# Nanobody variants against a Mycoplasma single-strand binding protein

The target was a single-strand binding family protein from Mycoplasma feriruminatoris.

Target sequence: MNSITLIGQIQGNARLIDTSKDKTINFYEFILKVPRENHIKGEQEYDYFVIKHMINVLQEKFNLYDKTTIVVQGTIESHLFDDNIRSAEYDVWVEKIIYLTTRKTTQ

Starting nanobody, numbered sequentially along the chain: EVQLVESGGGLVQPGGSLTLSCAASGSNLRFRFMAWYRQAPGKKRELVAGIGPGGSAFYMDSVKGRFTISRDNAKNSVYLQMNSLRAEDTAVYYCAAFLYRRGRFSFYWGQGTLVTVSS

Predicted structure:
Amino acid sequence: MNSITLIGQIQGNARLIDTSKDKTINFYEFILKVPRENHIKGEQEYDYFVIKHMINVLQEKFNLYDKTTIVVQGTIESHLFDDNIRSAEYDVWVEKIIYLTTRKTTQ
Amino acid sequence: EVQLVESGGGLVQPGGSLTLSCAASGSNLRFRFMAWYRQAPGKKRELVAGIGPGGSAFYMDSVKGRFTISRDNAKNSVYLQMNSLRAEDTAVYYCAAFLYRRGRFSFYWGQGTLVTVSS
């Protein structure tokens, strides 16, 4: 099983990476700011995850704006360099987004 | 080299059913997204249904409840079960697959299979 769930706030509007030639599919990348649940008193700490998402005309209109709070349900996939597992990097891919707040565009 | 081969098209009566299949060959690559498109005579090609690697499926409104997309990752295959077919479903159906690897994406098309719905 490969499943990841993250709840946090989008930091900066999602960036368009690429689009299909027929314009039915767009690839986006955004940063999700996730508060850590523990607990050095005095200062809230955050994790910042780079999230990759494909949006198609059947799925949803673009709604990945700065400061929007969302649930990301998806998968995490590794990149290995030179068969060295200690050098792995990871991509987080969206399967589903649940919007917990809706931000108005622009500002 | 990736090749997508559709099968299962044909002539069917209104209200009938048909299953389209598409197999990807030439690689052990895992596609991010697999989909069915269709093109009716004189119309633009349109996205009919899509499915992600975890099995999340999306459908155009006019086929929701009638069509079911599924995939078999072990066979690199995608399927479209079409039920309650209507004359307006007549089109050439194309399989498509999307790959993202090393910061680059690729988009592959099949050659199409004809579905004709008529009395």

Every structure and outcome here came from comparing predicted complexes, and none was measured.

## CDR3 and the arginine at position 32

The first variant carried F107V in CDR3, where the binder's phenylalanine lay against target S20. It was predicted to bind worse than the starting design, which remained the incumbent. The model could not place this variant reliably, so no contacts explained the loss, although a short, branched valine may have had trouble reaching the target loop.

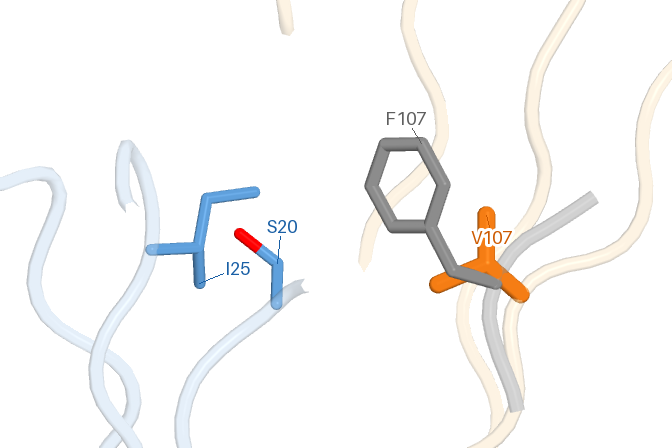
F107V near target S20 and I25, with the old side chain in gray, the new one in orange and target residues in blue. Here and below, any dashes link polar atoms that lie close in one sampled model; a bond that most other predictions lack is treated as absent in the text.

F107E replaced the same ring, and its contact with target S20, with a flexible acidic side chain. The modelled interface improved greatly, and this variant became the incumbent. E107 packed against target S20 and K21 and formed a hydrogen bond to the backbone of K21. Elsewhere, binder R32 reached target M54, binder L47 reached target V57, and binder F105 reached target S20. The backbone bond, which neither a phenylalanine nor a valine side chain can make, probably helped anchor CDR3 to the loop.

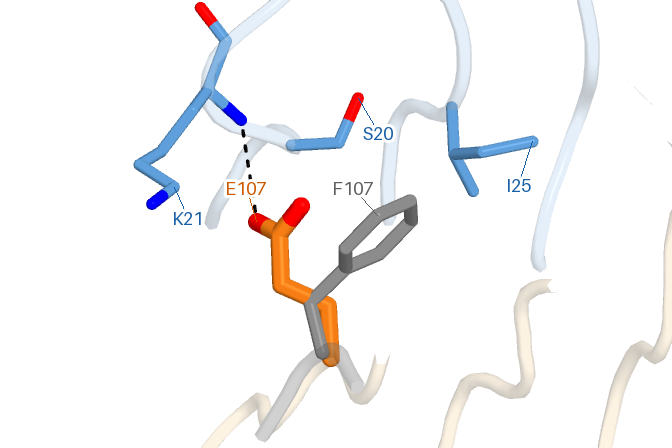
F107E beside target S20, K21 and I25.

In CDR1, R32N shortened an arginine that formed a salt bridge with target E77 and rested on target M54 and W93. The mutation was predicted to weaken binding and was not kept. N32 still touched W93 and hydrogen-bonded to E77, but the nanobody shifted, and its Y37 moved from target T24 to D22. A short, neutral amide apparently could not replace the reach and charge of arginine.

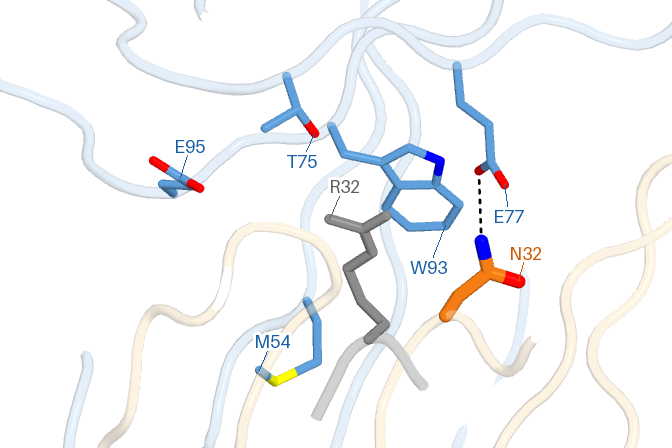
R32N among target M54, T75, E77, W93 and E95.

F98D put an aspartate in place of a CDR3 ring that packed against target I25. By the model, this variant was far less likely to bind, and F98 stayed. No dependable structure of the complex emerged. One plausible cause was the cost of stripping water from a carboxylate next to a hydrophobic side chain that offered it no polar partner.

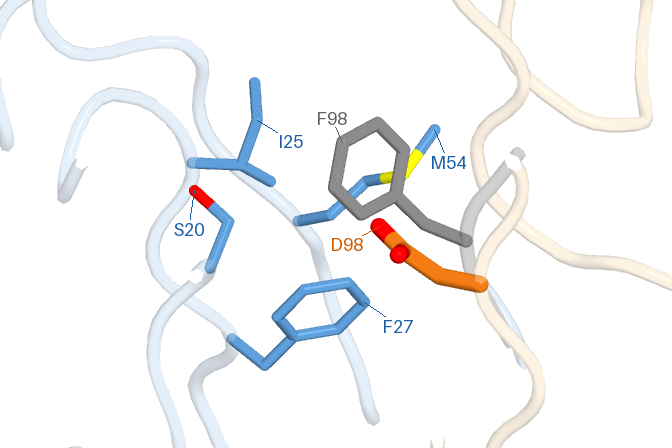
F98D with target S20, I25, F27 and M54.

R32I+F105K changed two loops at once. Binder R32 paired with target E77 and touched M54 and W93, while binder F105 spread across target D18, T19, S20, I25 and M54. The pair was predicted to diminish binding sharply, and neither mutation was retained. I32 kept only the W93 contact, and K105 touched just target D18 and F27. Losing the salt bridge and losing the broad aromatic packing could both have mattered, but their shares could not be separated.

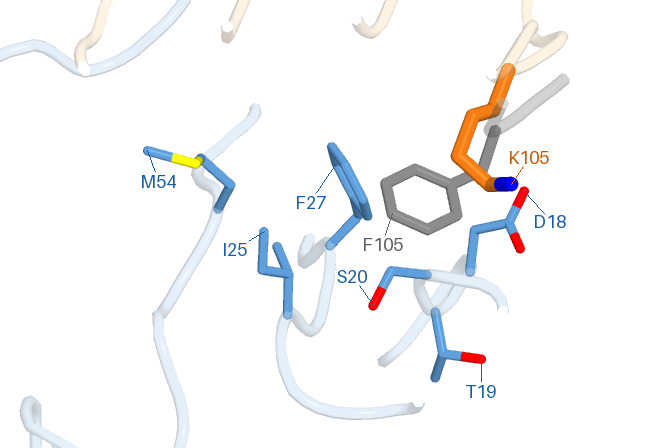
F105K against target D18, T19, S20, I25, F27 and M54.

## Around target E95, F27 and W93

G54N added a side chain to a CDR2 glycine whose backbone formed a hydrogen bond with target E95. Predicted binding was essentially unchanged, so the incumbent kept its glycine. N54 packed against E95 and also hydrogen-bonded to it, which suggested that one polar contact had been exchanged for another of similar worth.

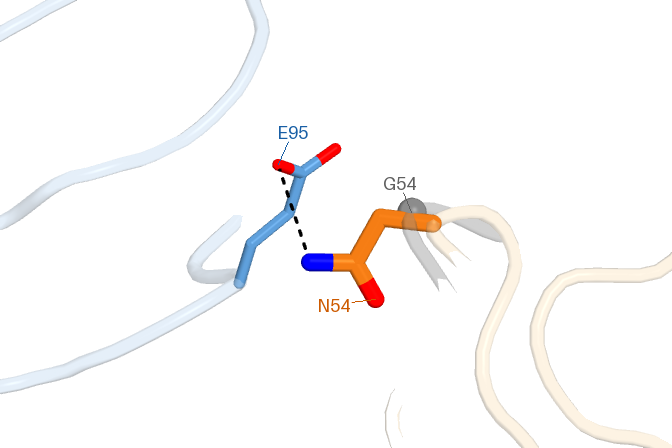
G54N next to target E95.

F33P+G54R altered that glycine, with its backbone bond to target E95, together with a CDR1 phenylalanine that lay on target I25 and N56. The variant was predicted to bind far worse and was set aside. The model found no convincing arrangement of the two proteins, leaving the cause open. Proline might have distorted CDR1, or arginine might have crowded CDR2 despite having a charge complementary to E95.

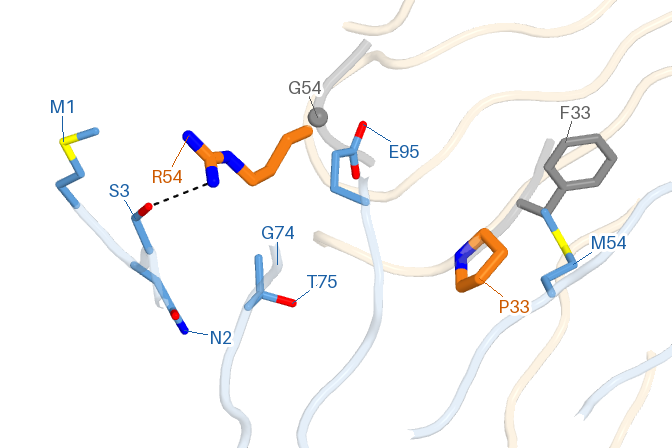
F33P+G54R with target M1, N2, S3, M54, G74, T75 and E95.

Y100D exchanged a CDR3 tyrosine, which packed against target F27, K52 and W93, for a small acid. The modelled interface deteriorated severely, and Y100 was retained. D100 touched the same residues and even formed a salt bridge with K52, but it also sat close to the like charge of target D91. Binder L47 meanwhile lost target N56 and V57. Repulsion and the loss of a ring beside two aromatic partners probably outweighed the new ion pair.

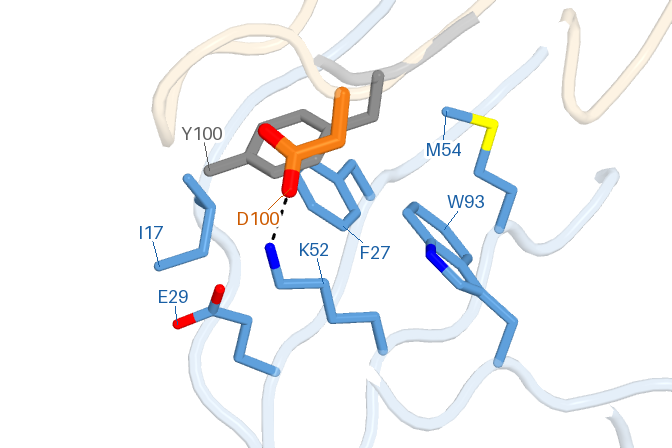
Y100D among target I17, F27, E29, K52, M54 and W93.

L29F enlarged a CDR1 residue that had no consistent contact with the target. It was predicted to weaken binding greatly and was dropped. F29 made no lasting contact either, yet binder F33 moved from target N56 to M54, and binder Y37 and L47 lost their packing on target T24 and V57, respectively. Direct contacts did not explain the result; the larger ring may have disturbed how CDR1 sat on the nanobody's own core.

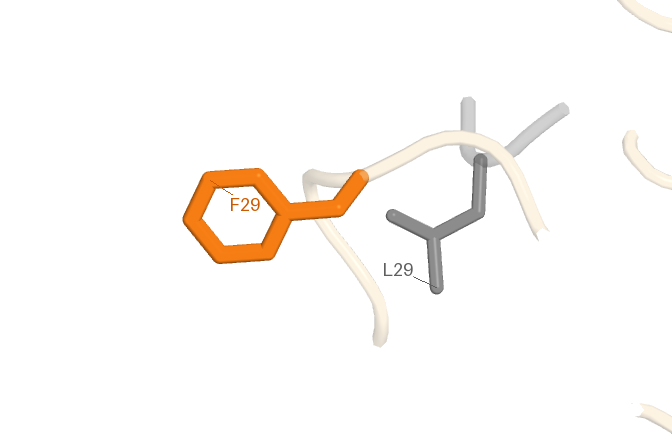
L29F, with no target residue near enough to be drawn.

Y100F removed only the hydroxyl from the tyrosine lying against target F27, K52 and W93. The variant was about as likely to bind as the incumbent, by the model, and did not replace it. F100 held on to F27 and W93 and traded K52 for target I17. Set beside Y100D, this result implied that the ring mattered much more than its hydroxyl.

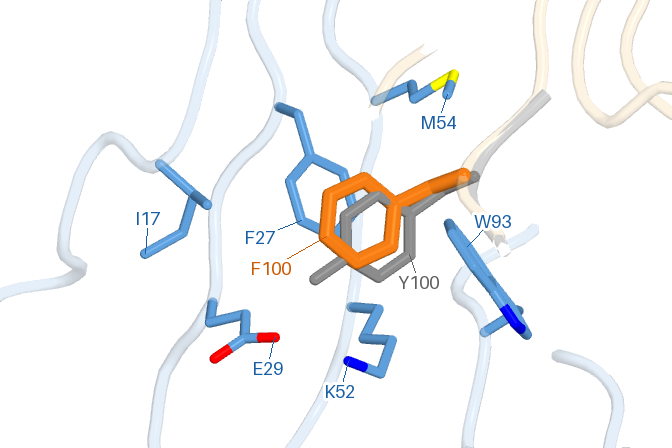
Y100F among target I17, F27, E29, K52, M54 and W93.

## CDR2 and the neighbouring loops

P53Y replaced a CDR2 proline that rested against target E95. The mutation was predicted to strengthen binding, and it joined E107 in a new incumbent. Y53 itself only grazed E95, and the gains appeared elsewhere: binder R32 formed a hydrogen bond with target T75, binder F58 met target N56, and binder F105 met target F27. The benefit therefore seemed indirect, perhaps because removing the rigid proline let the loops settle differently.

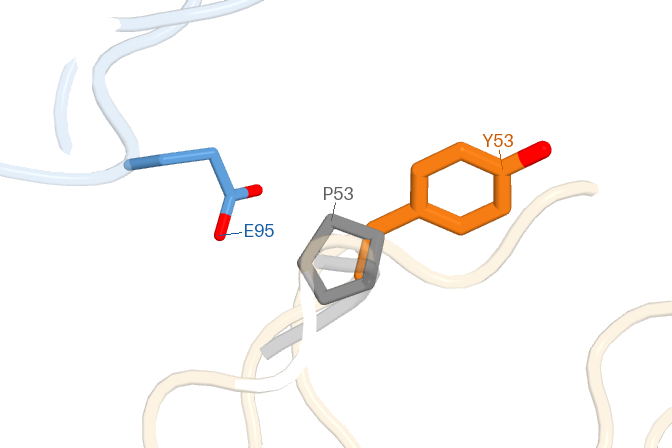
P53Y next to target E95.

G52T+E107F enlarged a binder glycine that just brushed target E95 and replaced the glutamate that held target S20 and K21. The combination was predicted to bind much worse, so the incumbent stood. Its placement on the target was too uncertain to interpret. The earlier comparison at position 107 made the loss of glutamate a likely contributor, while the effect of threonine alone remained unknown.

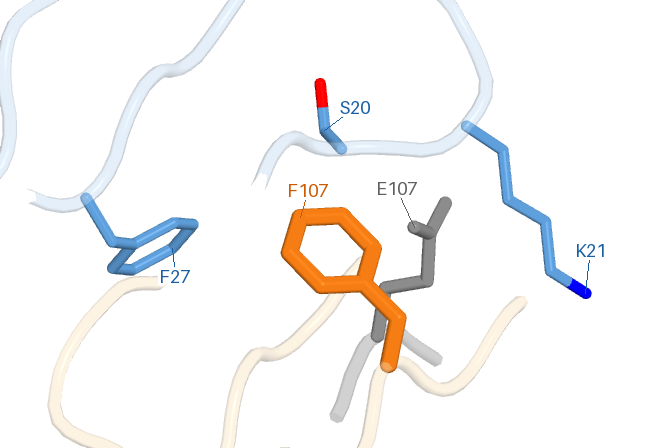
E107F near target S20, K21 and F27.

F58D+E107F combined the same change opposite target S20 and K21 with the removal of a CDR2 ring that lay across target N56, L58 and Q59. The modelled interface deteriorated, and the variant was not adopted. Binder D58 hydrogen-bonded to target N56 and still touched L58 and Q59, and binder F33 gained target M54. F107 kept S20 but lost K21 and its backbone bond. That loss offered the simplest explanation, although this pair did not isolate the effect of F58D.

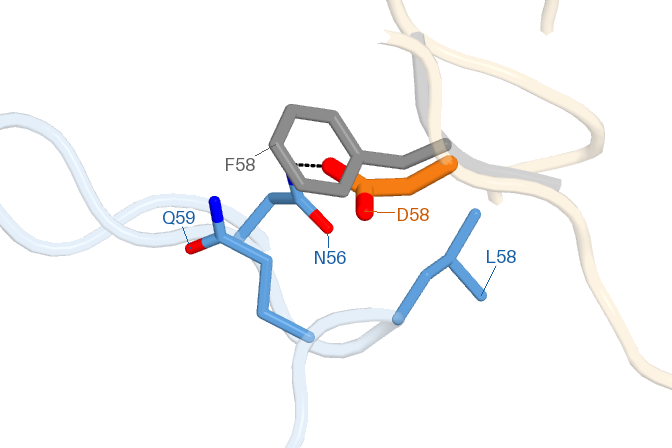
F58D beside target N56, L58 and Q59.

Y59E placed an acid where a binder tyrosine made only glancing contact with target L58. It was predicted to diminish binding, and Y59 stayed. E59 found no stable partner on the target. Binder G55 and S56 gained contacts with target E95, but binder L47, F58 and F105 lost target V57, L58 and F27, respectively. The tyrosine may have served mainly to support the residues around it.

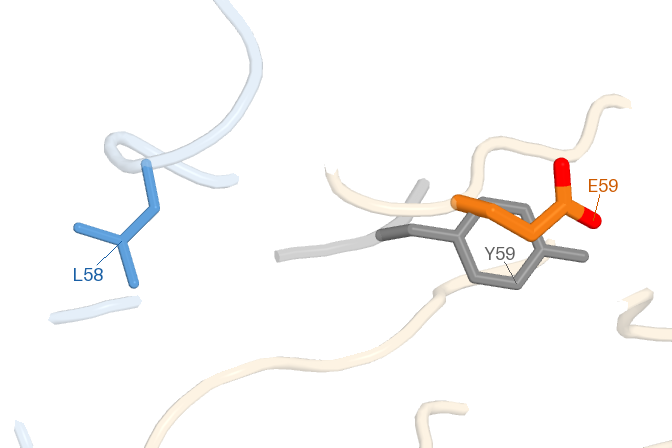
Y59E near target L58.

Y59I+Y100W replaced two binder tyrosines, the first skimming target L58 and the second packed against target F27, K52 and W93. By the model, the variant was much less likely to bind, and both tyrosines were kept. W100 preserved the old contacts and added target I17, while I59 scarcely reached target Q59. However, binder F33 lost target N56, and binder L47 lost target V57 and L58. Either the bulkier ring or weaker support from position 59 could have unsettled that side of the interface.

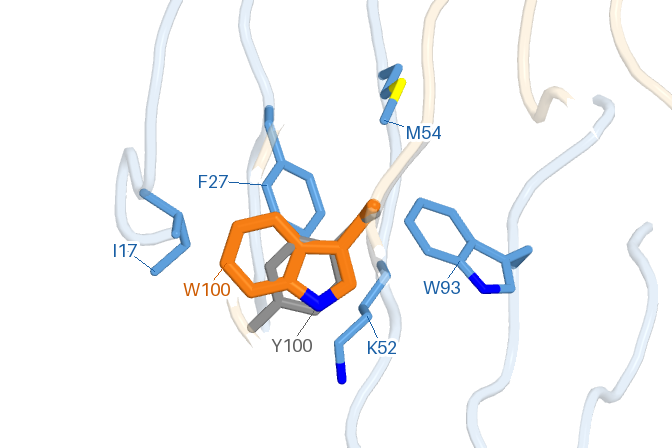
Y100W among target I17, F27, K52, M54 and W93.

F33I+F58D removed two binder rings that shared target N56. F33 also touched target I25, and F58 also touched target L58 and Q59. The pair was predicted to boost binding, and both mutations entered the incumbent. I33 nestled against target I25, M54 and I55, while D58 kept the packing partners of its predecessor and added a hydrogen bond to N56. Binder F98 gained target S20, although binder R32, L47 and Y100 gave up contacts with target T75, V57 and K52, respectively. Isoleucine plausibly suited the aliphatic patch and aspartate the nearby amide, but neither was tested alone.

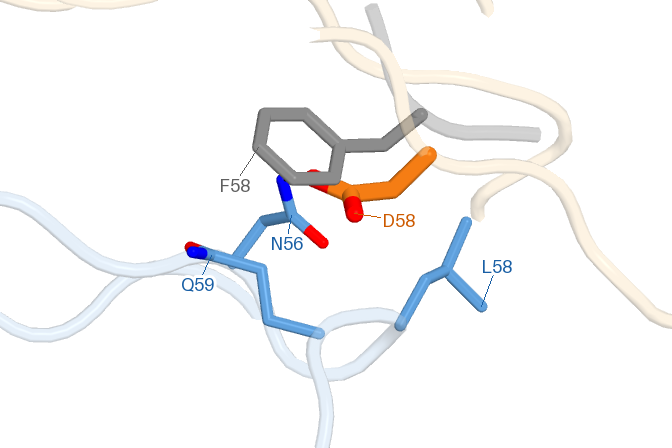
F58D with target N56, L58 and Q59.

I33F+E107W put aromatic rings in place of the isoleucine on target I25, M54 and I55 and the glutamate on target S20 and K21. This variant was predicted to bind far worse, and the incumbent was unchanged. The model gave no trustworthy geometry from which to read contacts. The result fitted the earlier preference for glutamate at position 107, though restoring F33 may also have contributed.

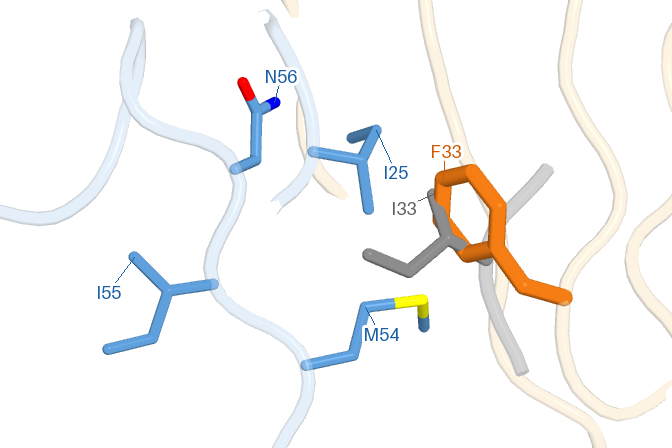
I33F beside target I25, M54, I55 and N56.

## What the target wants from a binder

The best design overall carried F33I+P53Y+F58D+F107E. It was predicted to bind far better than the starting nanobody, and its interface was modelled with confidence.

Final sequence: EVQLVESGGGLVQPGGSLTLSCAASGSNLRFRIMAWYRQAPGKKRELVAGIGYGGSADYMDSVKGRFTISRDNAKNSVYLQMNSLRAEDTAVYYCAAFLYRRGRFSEYWGQGTLVTVSS

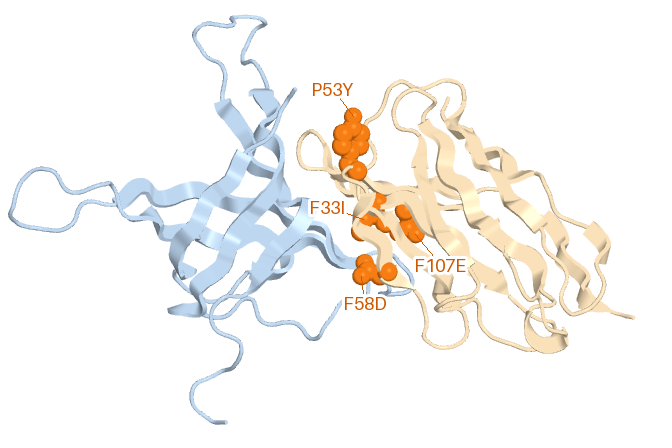
The whole final complex, with the target in pale blue, the binder in pale orange and the side chains that differ from the start as orange spheres.

In CDR3, the predictions favored aromatic packing finished by a polar anchor. Binder F98 and F105 covered the surface around target S20 and I25, and either tyrosine or phenylalanine at position 100 suited target F27 and W93. Glutamate at position 107, hydrogen-bonded to the backbone of target K21, gave the largest predicted gain.

In CDR1, the predictions favored a long, positive side chain at position 32. In the final model, R32 formed salt bridges with target E77 and E95, and binder R30 also paired with E77. Binder I33 and D58 were favored as a pair, one on the target's hydrophobic I25, M54 and I55 and the other bonded to target N56. Tyrosine was preferred to proline at binder position 53, and position 54 accepted glycine or asparagine. Framework residues Y37 and L47, which were never varied, completed the interface at target T24 and at target N56 and L58.

The predictions disfavored aspartate in place of the rings at binder positions 98 and 100, even where a salt bridge formed, as well as hydrophobic side chains at 107 and the loss of arginine at 32. They also favored keeping binder L29 and Y59, where mutations were predicted to weaken binding even though those residues had little or no contact with the target.